Scientist: The target is the archaeal transcription factor Pcc1: MSSAPEAPKVRCTLRIEFPSNEEATRVHRAVELDNQGYVSTKVEGDAILAEIEASSLNSLLHTLDDLLSCTTLAEKIVTKKN

The starting nanobody, numbered sequentially, is: QVQLVESGGGLVQAGGSLRLSCAASGSIGLILIMGWYRQAPGKQRELVATISELGRIIYADSVKGRFTISRDNAKNTVYLQMNSLKPEDTAVYYCRHTILSEGIVRFYWGQGTQVTVSS

Computed backbone of the complex, before any changes:
């Protein structure tokens, strides 16, 4: 399983800030099930740190849109279980 | 700094319509998602609708088919057209924008606007 043939042109690190570590953690567990090989996420304090690799700005925006749509749906689930 | 201002709330009879607006101002980065949430007395705040920069729309099941979200990127404004209103829609409606600036994604909230639906 070798996967380093070509470096992505754009790499972006984003910090998604939440009201608390508890919320960041719950949302992170829900969204990591949908993460692809070009997106990685981890919890850092009250935030989710996301790394996105993309070949262009348009690809980055689409990937970010997918991630944030997943976080929106995850927030809905977390809030409902409260 | 970013400021969100909601408008369009009020009192309406069941079956009626209202249109909410939320305008963003200040030092605005890229608005990735514009959205509406609501909170009824004694209940948790819940998602109503969101619309992304790329046009992806999410609705709560309870409002699907009755509410329509749209955005005007030139005015940094999101709208919520609420039709066929029910007493269950009574709540404070909050605008929330998801904004990217300098590598940080933050959620910004408006002050809320009251919507009251009488039977």
């Amino acid at each position: 399983m070798s996967s380093a043939p070509e470096a992505p042109k754009v790499r972006c690190t984003l910090r998604i800030e939440f009201p608390s570590n508890e919320e960041a953690t719950r949302v992170h567990r829900a969204v990591e099930l949908d993460n692809q090989g070009y997106v990685s996420t981890k919890v850092e304090g009250d935030a989710i740190l996301a790394e996105i690799e993309a070949s262009s700005l348009n690809s980055l925006l689409h990937t970010l849109d997918d991630l944030l749509s997943c976080t929106t749906l995850a927030e809905k689930i977390v809030t409902k279980k409260n | 700094q970013v400021q969100l201002v909601e408008s369009g709330g009020g009192l309406v009879q069941a079956g009626g319509s209202l249109r909410l607006s939320c305008a963003a101002s200040g030092s605005i980065g890229l608005i990735l998602i514009m959205g509406w949430y609501r909170q009824a007395p004694g209940k948790q705040r819940e998602l109503v609708a969101t619309i992304s920069e790329l046009g992806r729309i999410i609705y709560a099941d309870s409002v699907k088919g009755r509410f329509t979200i749209s955005r005007d990127n030139a005015k940094n404004t999101v709208y919520l057209q609420m039709n066929s209103l029910k007493p269950e829609d009574t709540a404070v409606y909050y605008c929330r924008h998801t904004i990217l600036s300098e590598g940080i994604v933050r959620f910004y909230w408006g002050q809320g606007t009251q919507v009251t639906v009488s039977s």

Colleague: Every structure and outcome here comes from computational prediction, and none from an assay.

Scientist: The first variant has T98F and F107Q, in the binder's CDR3. Thr98 grazes target Leu68, while Phe107 rests against target Ile16, Glu17 and Phe18. Is the pair positive, negative or null for affinity?

Colleague: Positive, by prediction, so both edits are kept. The pose shifts, Phe98 meets target Leu14, Ile16 and Leu68, and Gln107 hydrogen-bonds to the backbone of target Glu17. The ring probably fills a greasy gap between strand and helix, though neither edit is isolated.

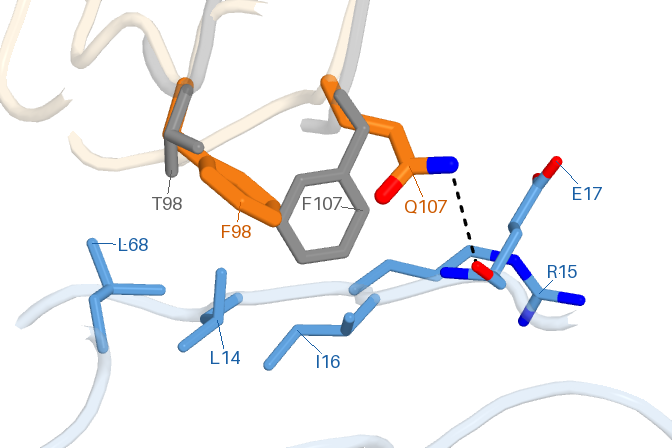
F107Q and T98F near target Leu14, Ile16, Glu17 and Leu68, with old side chains overlaid in gray, new ones in orange and target residues in blue. Here and below, any dashes link polar atoms that lie close in one sampled model; the text goes by what most predictions agree on, which may be fewer bonds.

Scientist: Leu54, in CDR2, touches target His62 and Asp65, and Phe98 has that greasy gap. Do L54T and F98L sacrifice binding strength?

Colleague: Yes, predicted strength is sacrificed. Thr54 hydrogen-bonds to target Asp65, but in a shifted pose Leu98 only brushes target Leu68 and Thr72. Leucine may be too small to reach the strand.

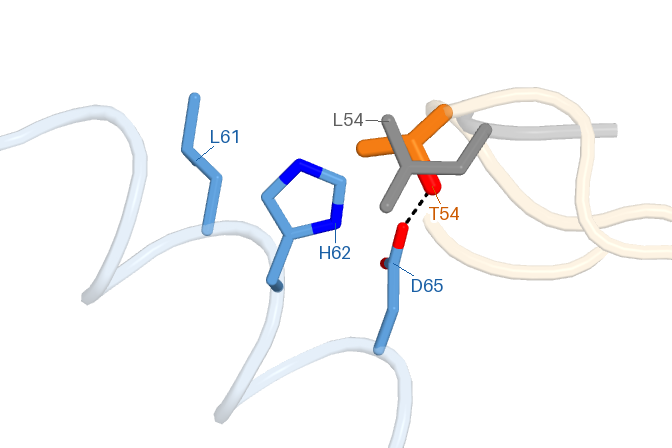
L54T beside target Leu61, His62 and Asp65.

Scientist: Arg56 forms salt bridges with target Asp65 and Asp66, and Gln107 bonds to target Glu17. Do R56K and Q107D make the association less stable?

Colleague: Yes, far less stable in the prediction. No reliable pose emerges, so the new contacts are unknown. Repulsion between Asp107 and target Glu17 is one possibility.

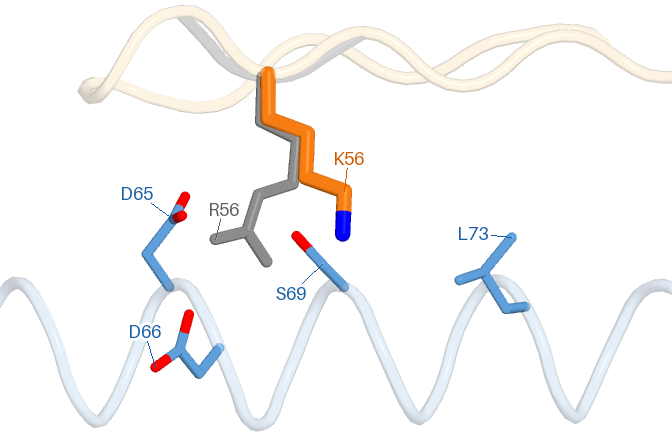
R56K laid onto the earlier pose, near target Asp65, Asp66 and Ser69.

Scientist: What do R56G, F98W and V105Y do to binding? They replace that arginine, the gap-filling ring, and a valine touching target Leu14 and Leu64.

Colleague: They greatly weaken predicted binding, again leaving no trustworthy pose. Glycine cannot form salt bridges and the larger rings may crowd the site, but that is conjecture.

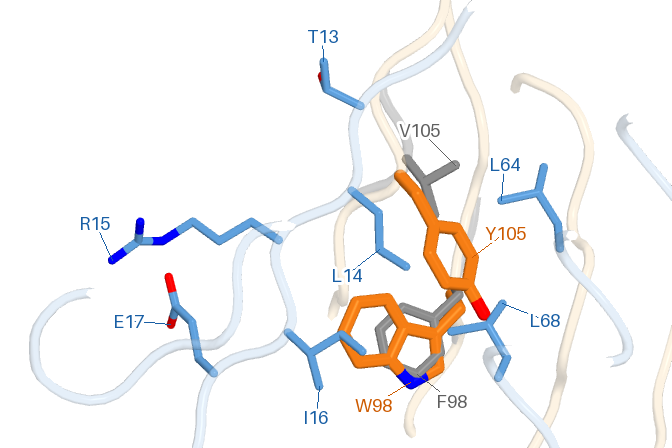
V105Y and F98W laid onto the earlier pose, near target Leu14, Ile16, Leu64 and Leu68.

Scientist: Ile58 lies against target Ser69, Thr72 and Leu73, while binder Ser101 has no lasting contact. How does I58N with S101D stack up against the best design so far?

Colleague: Behind it on predicted binding. Neither new residue holds on to the target, so losing isoleucine's nonpolar contact with the helix is the likelier cause.

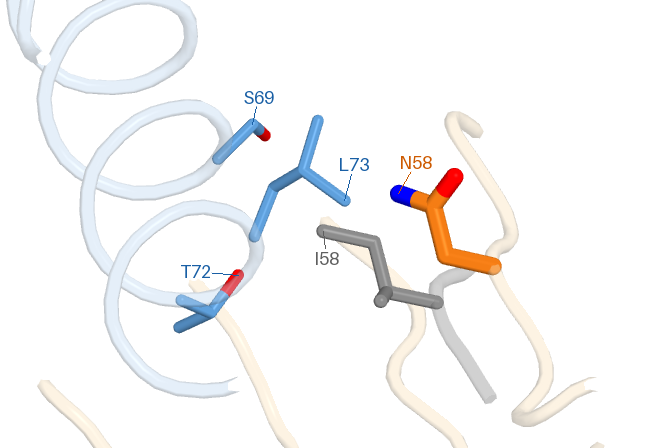
I58N beside target Ser69, Thr72 and Leu73.

Scientist: In CDR1, Leu32 touches target Leu64 and Leu68, and Ile33 also touches that Leu68. How would you rate L32V with I33Y for affinity?

Colleague: Strongly positive, as modelled, and both edits carry forward. Val32 only skims the target, but Tyr33 covers target Leu68, Ser69 and Thr72, hydrogen-bonding to the threonine. A ring with a hydroxyl seems suited to this partly greasy, partly polar surface, though the smaller valine may help too.

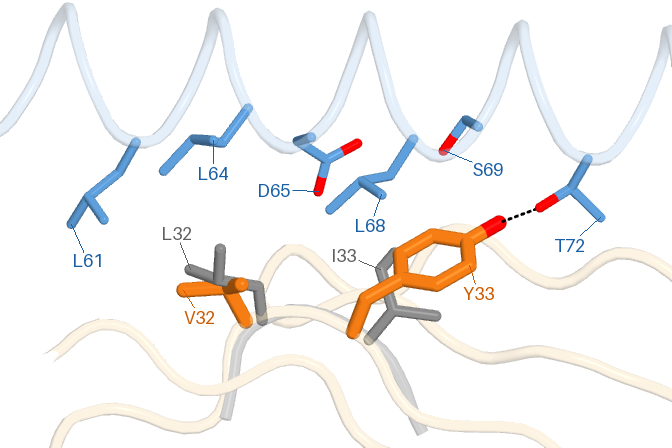
I33Y and L32V near target Leu64, Leu68, Ser69 and Thr72.

Scientist: Do L54K and L100N sacrifice strength? Leu54 sits on target His62 and Asp65, and Leu100 lightly touches target Cys12 and several leucines.

Colleague: Yes, a great deal of predicted strength. Lys54 lies against target Leu61 and Asp65, while Asn100 finds no steady partner. Both edits put polar groups near target leucines, which probably favor nonpolar cover.

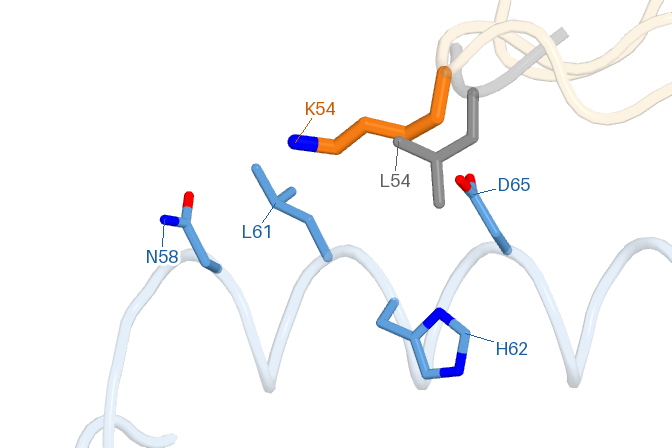
L54K beside target Leu61, His62 and Asp65.

Scientist: Next come Y33T, L54H and R56Y. Tyr33 spans target Leu68 to Thr72, Leu54 meets target His62 and Asp65, and Arg56 pairs with the target's aspartates. Is the association less stable?

Colleague: Yes, it is computed to be less stable. His54 hydrogen-bonds to target Asp65, but Thr33 hardly reaches target Leu68, and Tyr56 rests on target Ser69 without salt bridges. Those losses plausibly outweigh the gain.

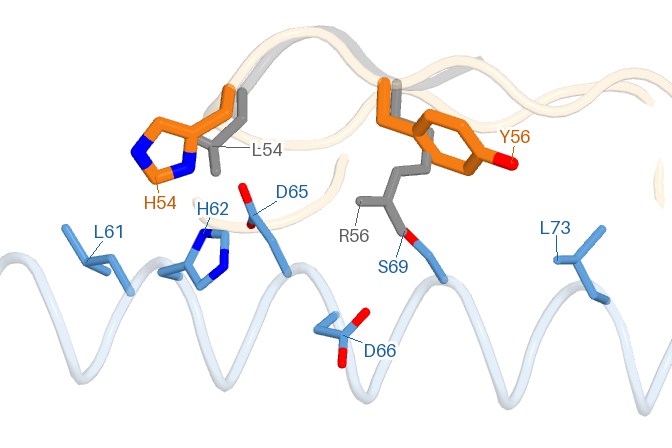
L54H and R56Y near target His62, Asp65, Asp66 and Ser69.

Scientist: Tyr59 has a backbone hydrogen bond to target Lys76, and Gln107 now bonds to both backbone and side chain of target Glu17. What do Y59E and Q107K do to binding?

Colleague: They sharply weaken it in the prediction. Glu59 keeps the backbone bond, but Lys107 scarcely meets target Glu17, and binder Tyr37 loses target Glu75. Opposite charge apparently cannot replace glutamine's well-placed hydrogen bonds.

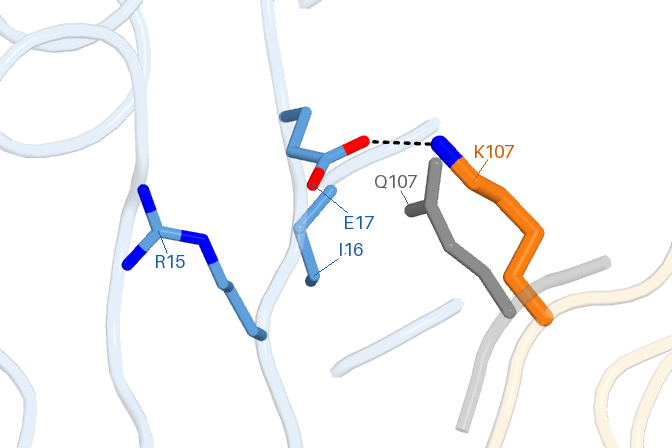
Q107K beside target Arg15, Ile16 and Glu17.

Scientist: How does a variant with E53L, L54F and Y59F compare? Glu53 grazes target Asp65, Leu54 touches target His62 and Asp65, and Tyr59 has its backbone bond.

Colleague: It comes out ahead on modelled binding and becomes the best design so far. Leu53 and Phe54 both reach target Leu61 and make backbone hydrogen bonds to target Asp65, while Phe59 keeps the bond to target Lys76. Covering the leucine and removing an acid near the aspartate could both help.

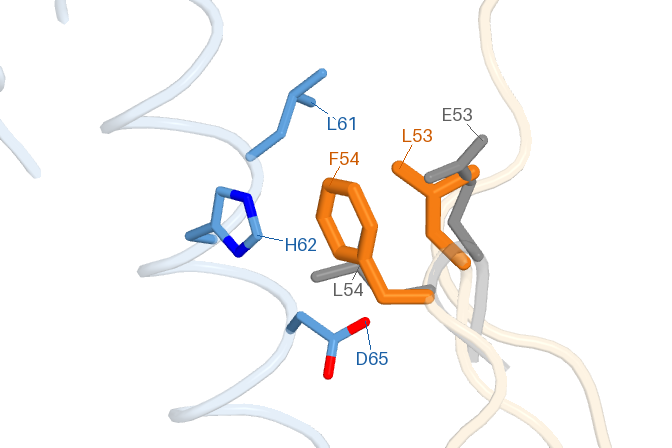
L54F and E53L beside target Leu61, His62 and Asp65.

Scientist: Ser52 hydrogen-bonds to target Asp65, as Gln107 does to target Glu17. Is S52T with Q107L positive, negative or null?

Colleague: Negative for predicted affinity. Thr52 keeps its bond, but Leu107 barely contacts the glutamate, and binder Tyr33 loses some packing. Leucine's lack of a polar group is a likely cost.

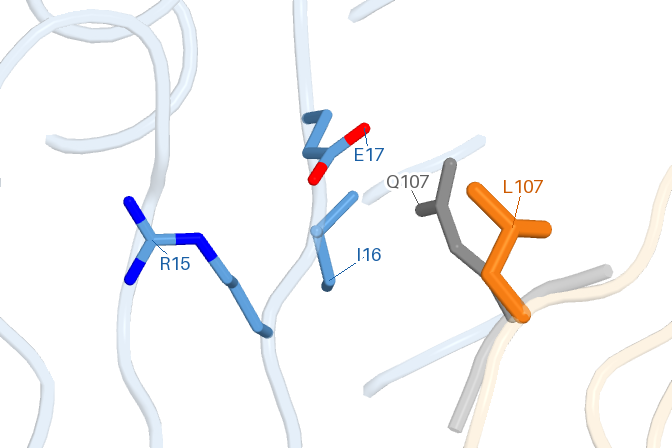
Q107L beside target Arg15, Ile16 and Glu17.

Scientist: Leu30 and Phe54 both cover target Leu61, with the ring also on target His62 and Asp65. Do L30P and F54D sacrifice strength?

Colleague: Yes, the expected loss is large. Pro30 loses steady contact. Asp54 hydrogen-bonds to target His62 but sits close to target Asp65, so charge repulsion probably adds to the lost nonpolar cover.

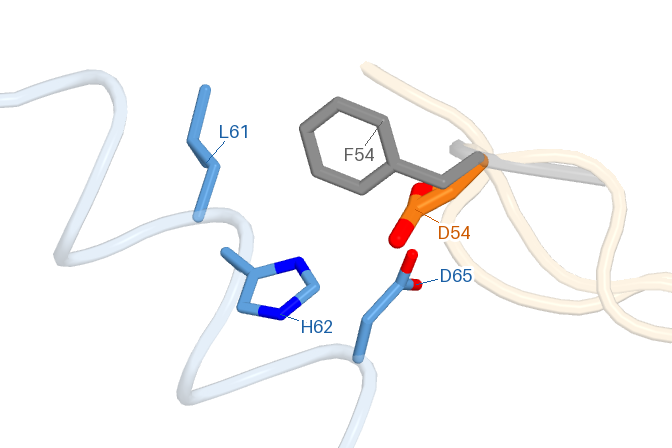
F54D beside target Leu61, His62 and Asp65.

Scientist: Leu53 touches target Leu61 and Asp65, and Ile58 touches target Ser69, Thr72 and Leu73. Do L53G and I58L destabilize the association?

Colleague: Yes, its predicted stability falls steeply. Gly53 just brushes the aspartate, and Leu58 retains only the threonine. Glycine may loosen the loop, while leucine's different branching seems to fit the helix less well.

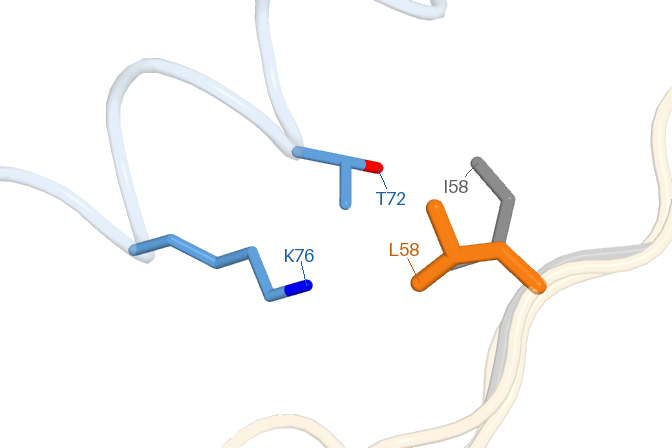
I58L near target Thr72 and Lys76, with the old binder laid onto the new pose.

Scientist: What do Y33M, S52T and F98T do to binding? Tyr33 bonds to target Thr72, Ser52 to target Asp65, and Phe98 spans the gap between strand and helix.

Colleague: They weaken computed binding severely. Thr52 keeps its bond, but Met33 and Thr98 contact only target Leu68, and binder Gln107 lets go of target Glu17. The smaller side chains probably lack the rings' reach.

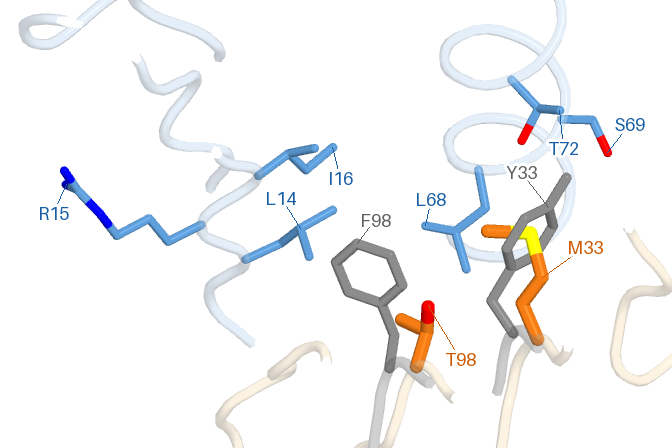
Y33M and F98T near target Leu14, Ile16, Leu68 and Thr72.

Scientist: Ile58 spans target Ser69, Thr72 and Leu73, and Phe98 meets target Leu14, Ile16 and Leu68. How does I58V with F98Y stack up?

Colleague: Far behind the best design so far on predicted binding. The pose moves, Val58 keeps only target Thr72, and Tyr98 leaves the strand, touching target Leu68 and Thr71. Its hydroxyl may be unwelcome in the greasy gap.

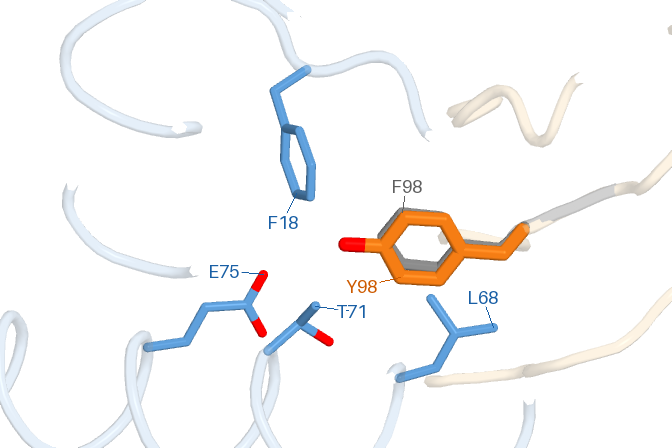
F98Y near target Phe18, Leu68, Thr71 and Glu75, with the old binder laid onto the new pose.

Scientist: Rate V32L with Y33V for affinity. Val32 skims target Leu61 and Leu68, and Tyr33 covers target Leu68, Ser69 and Thr72.

Colleague: Negative, by prediction. Leu32 regains target Leu64 and Leu68, but Val33 reaches only the latter. The extra packing next door apparently cannot make up for the tyrosine.

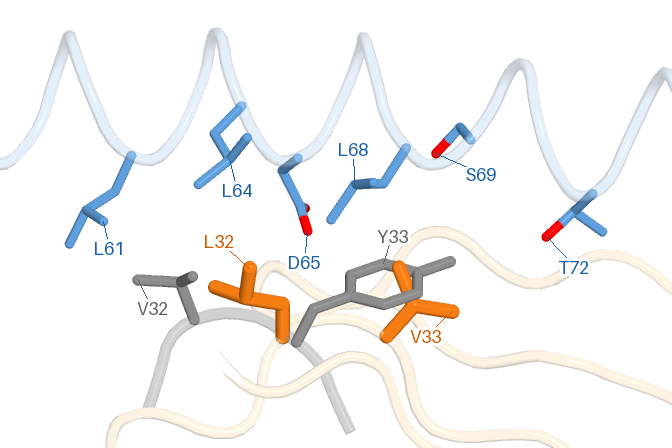
Y33V and V32L near target Leu64, Leu68, Ser69 and Thr72.

Scientist: Do L53V, F54L and R56Q sacrifice strength? Leu53 and Phe54 cover target Leu61, while Arg56 now just leans on target Ser69.

Colleague: Yes, modelled strength drops. Gln56 hydrogen-bonds to the serine, but Val53 hardly touches the target, and Leu54 retains only target His62 and Asp65. Uncovering target Leu61 is a plausible cause.

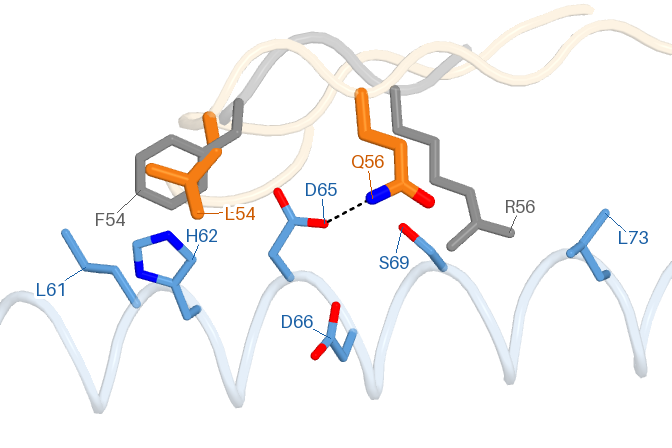
F54L and R56Q near target Leu61, His62, Asp65 and Ser69.

Scientist: Leu30 and Leu53 rest on target Leu61, which Val32 grazes. Do L30M, V32F and L53N make the association less stable?

Colleague: Yes, much less, as computed. Met30 keeps that contact and Asn53 loses it. Phe32 presses on target Leu61, Leu64, Asp65 and Leu68, but the pose shifts and binder Tyr33 loses target Thr72. The added bulk may displace its neighbors.

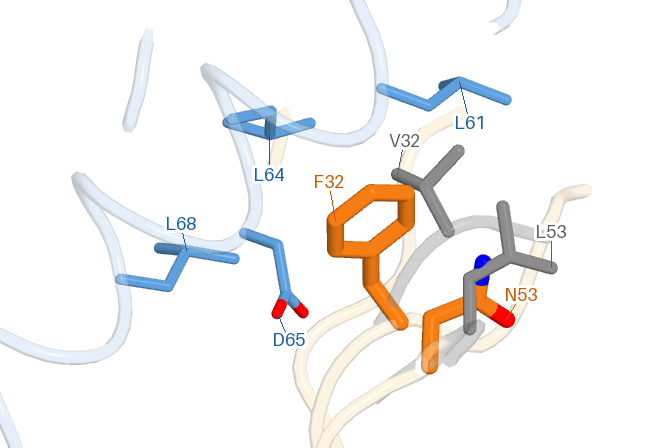
V32F and L53N near target Leu61, Leu64, Asp65 and Leu68.

Scientist: Tyr33 and Thr50 both contact target Thr72. What do Y33Q and T50Q do to binding?

Colleague: They greatly weaken predicted binding. Gln33 hydrogen-bonds to target Asp65 and Ser69, and Gln50 to target Thr72. However, the pose changes, and binder Leu53 comes off target Leu61. The new bonds seem a poor trade for the lost packing.

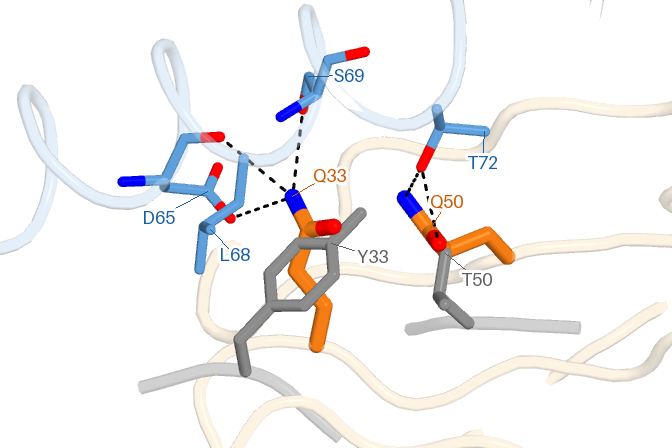
Y33Q and T50Q near target Asp65, Leu68, Ser69 and Thr72.

Scientist: Which design is best overall?

Colleague: The one carrying L32V, I33Y, E53L, L54F, Y59F, T98F and F107Q, predicted to bind far better than the start: QVQLVESGGGLVQAGGSLRLSCAASGSIGLIVYMGWYRQAPGKQRELVATISLFGRIIFADSVKGRFTISRDNAKNTVYLQMNSLKPEDTAVYYCRHFILSEGIVRQYWGQGTQVTVSS

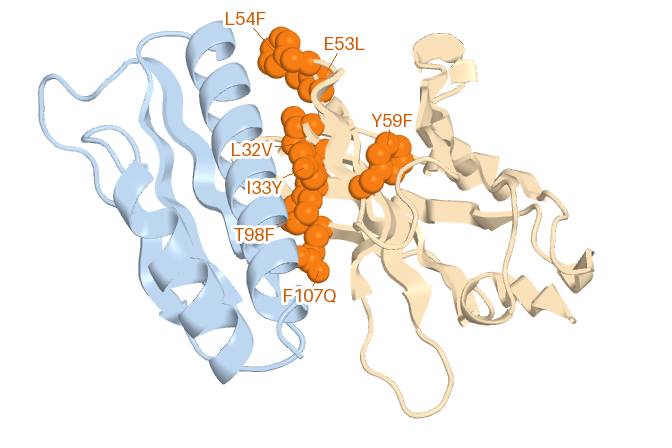
The final complex, with the target pale blue, the binder pale orange and side chains that differ from the start as orange spheres.

Scientist: So what does this target want from a binder?

Colleague: The predictions favor nonpolar cover along its helix, with hydrogen bonds at the edges. Binder Phe98 links target Leu14, Ile16 and Leu68, and binder Tyr33 covers target Leu68 while bonding to target Thr72. Binder Leu30, Leu53 and Phe54 gather around target Leu61, and binder Ile58 fits target Ser69, Thr72 and Leu73. For polar contacts, binder Gln107 suits target Glu17, binder Ser52 bonds to target Asp65, and the CDR3 backbone pairs with the target's strand. Framework Tyr37 and Asp61 engage target Glu75, Lys76 and Lys80.

The predictions argue against losing the ring at binder position 33, replacing Phe98, Ile58 or Gln107, putting charge at 54, or adding bulk at 32. Because the edits always come in groups, each single-position preference remains an inference.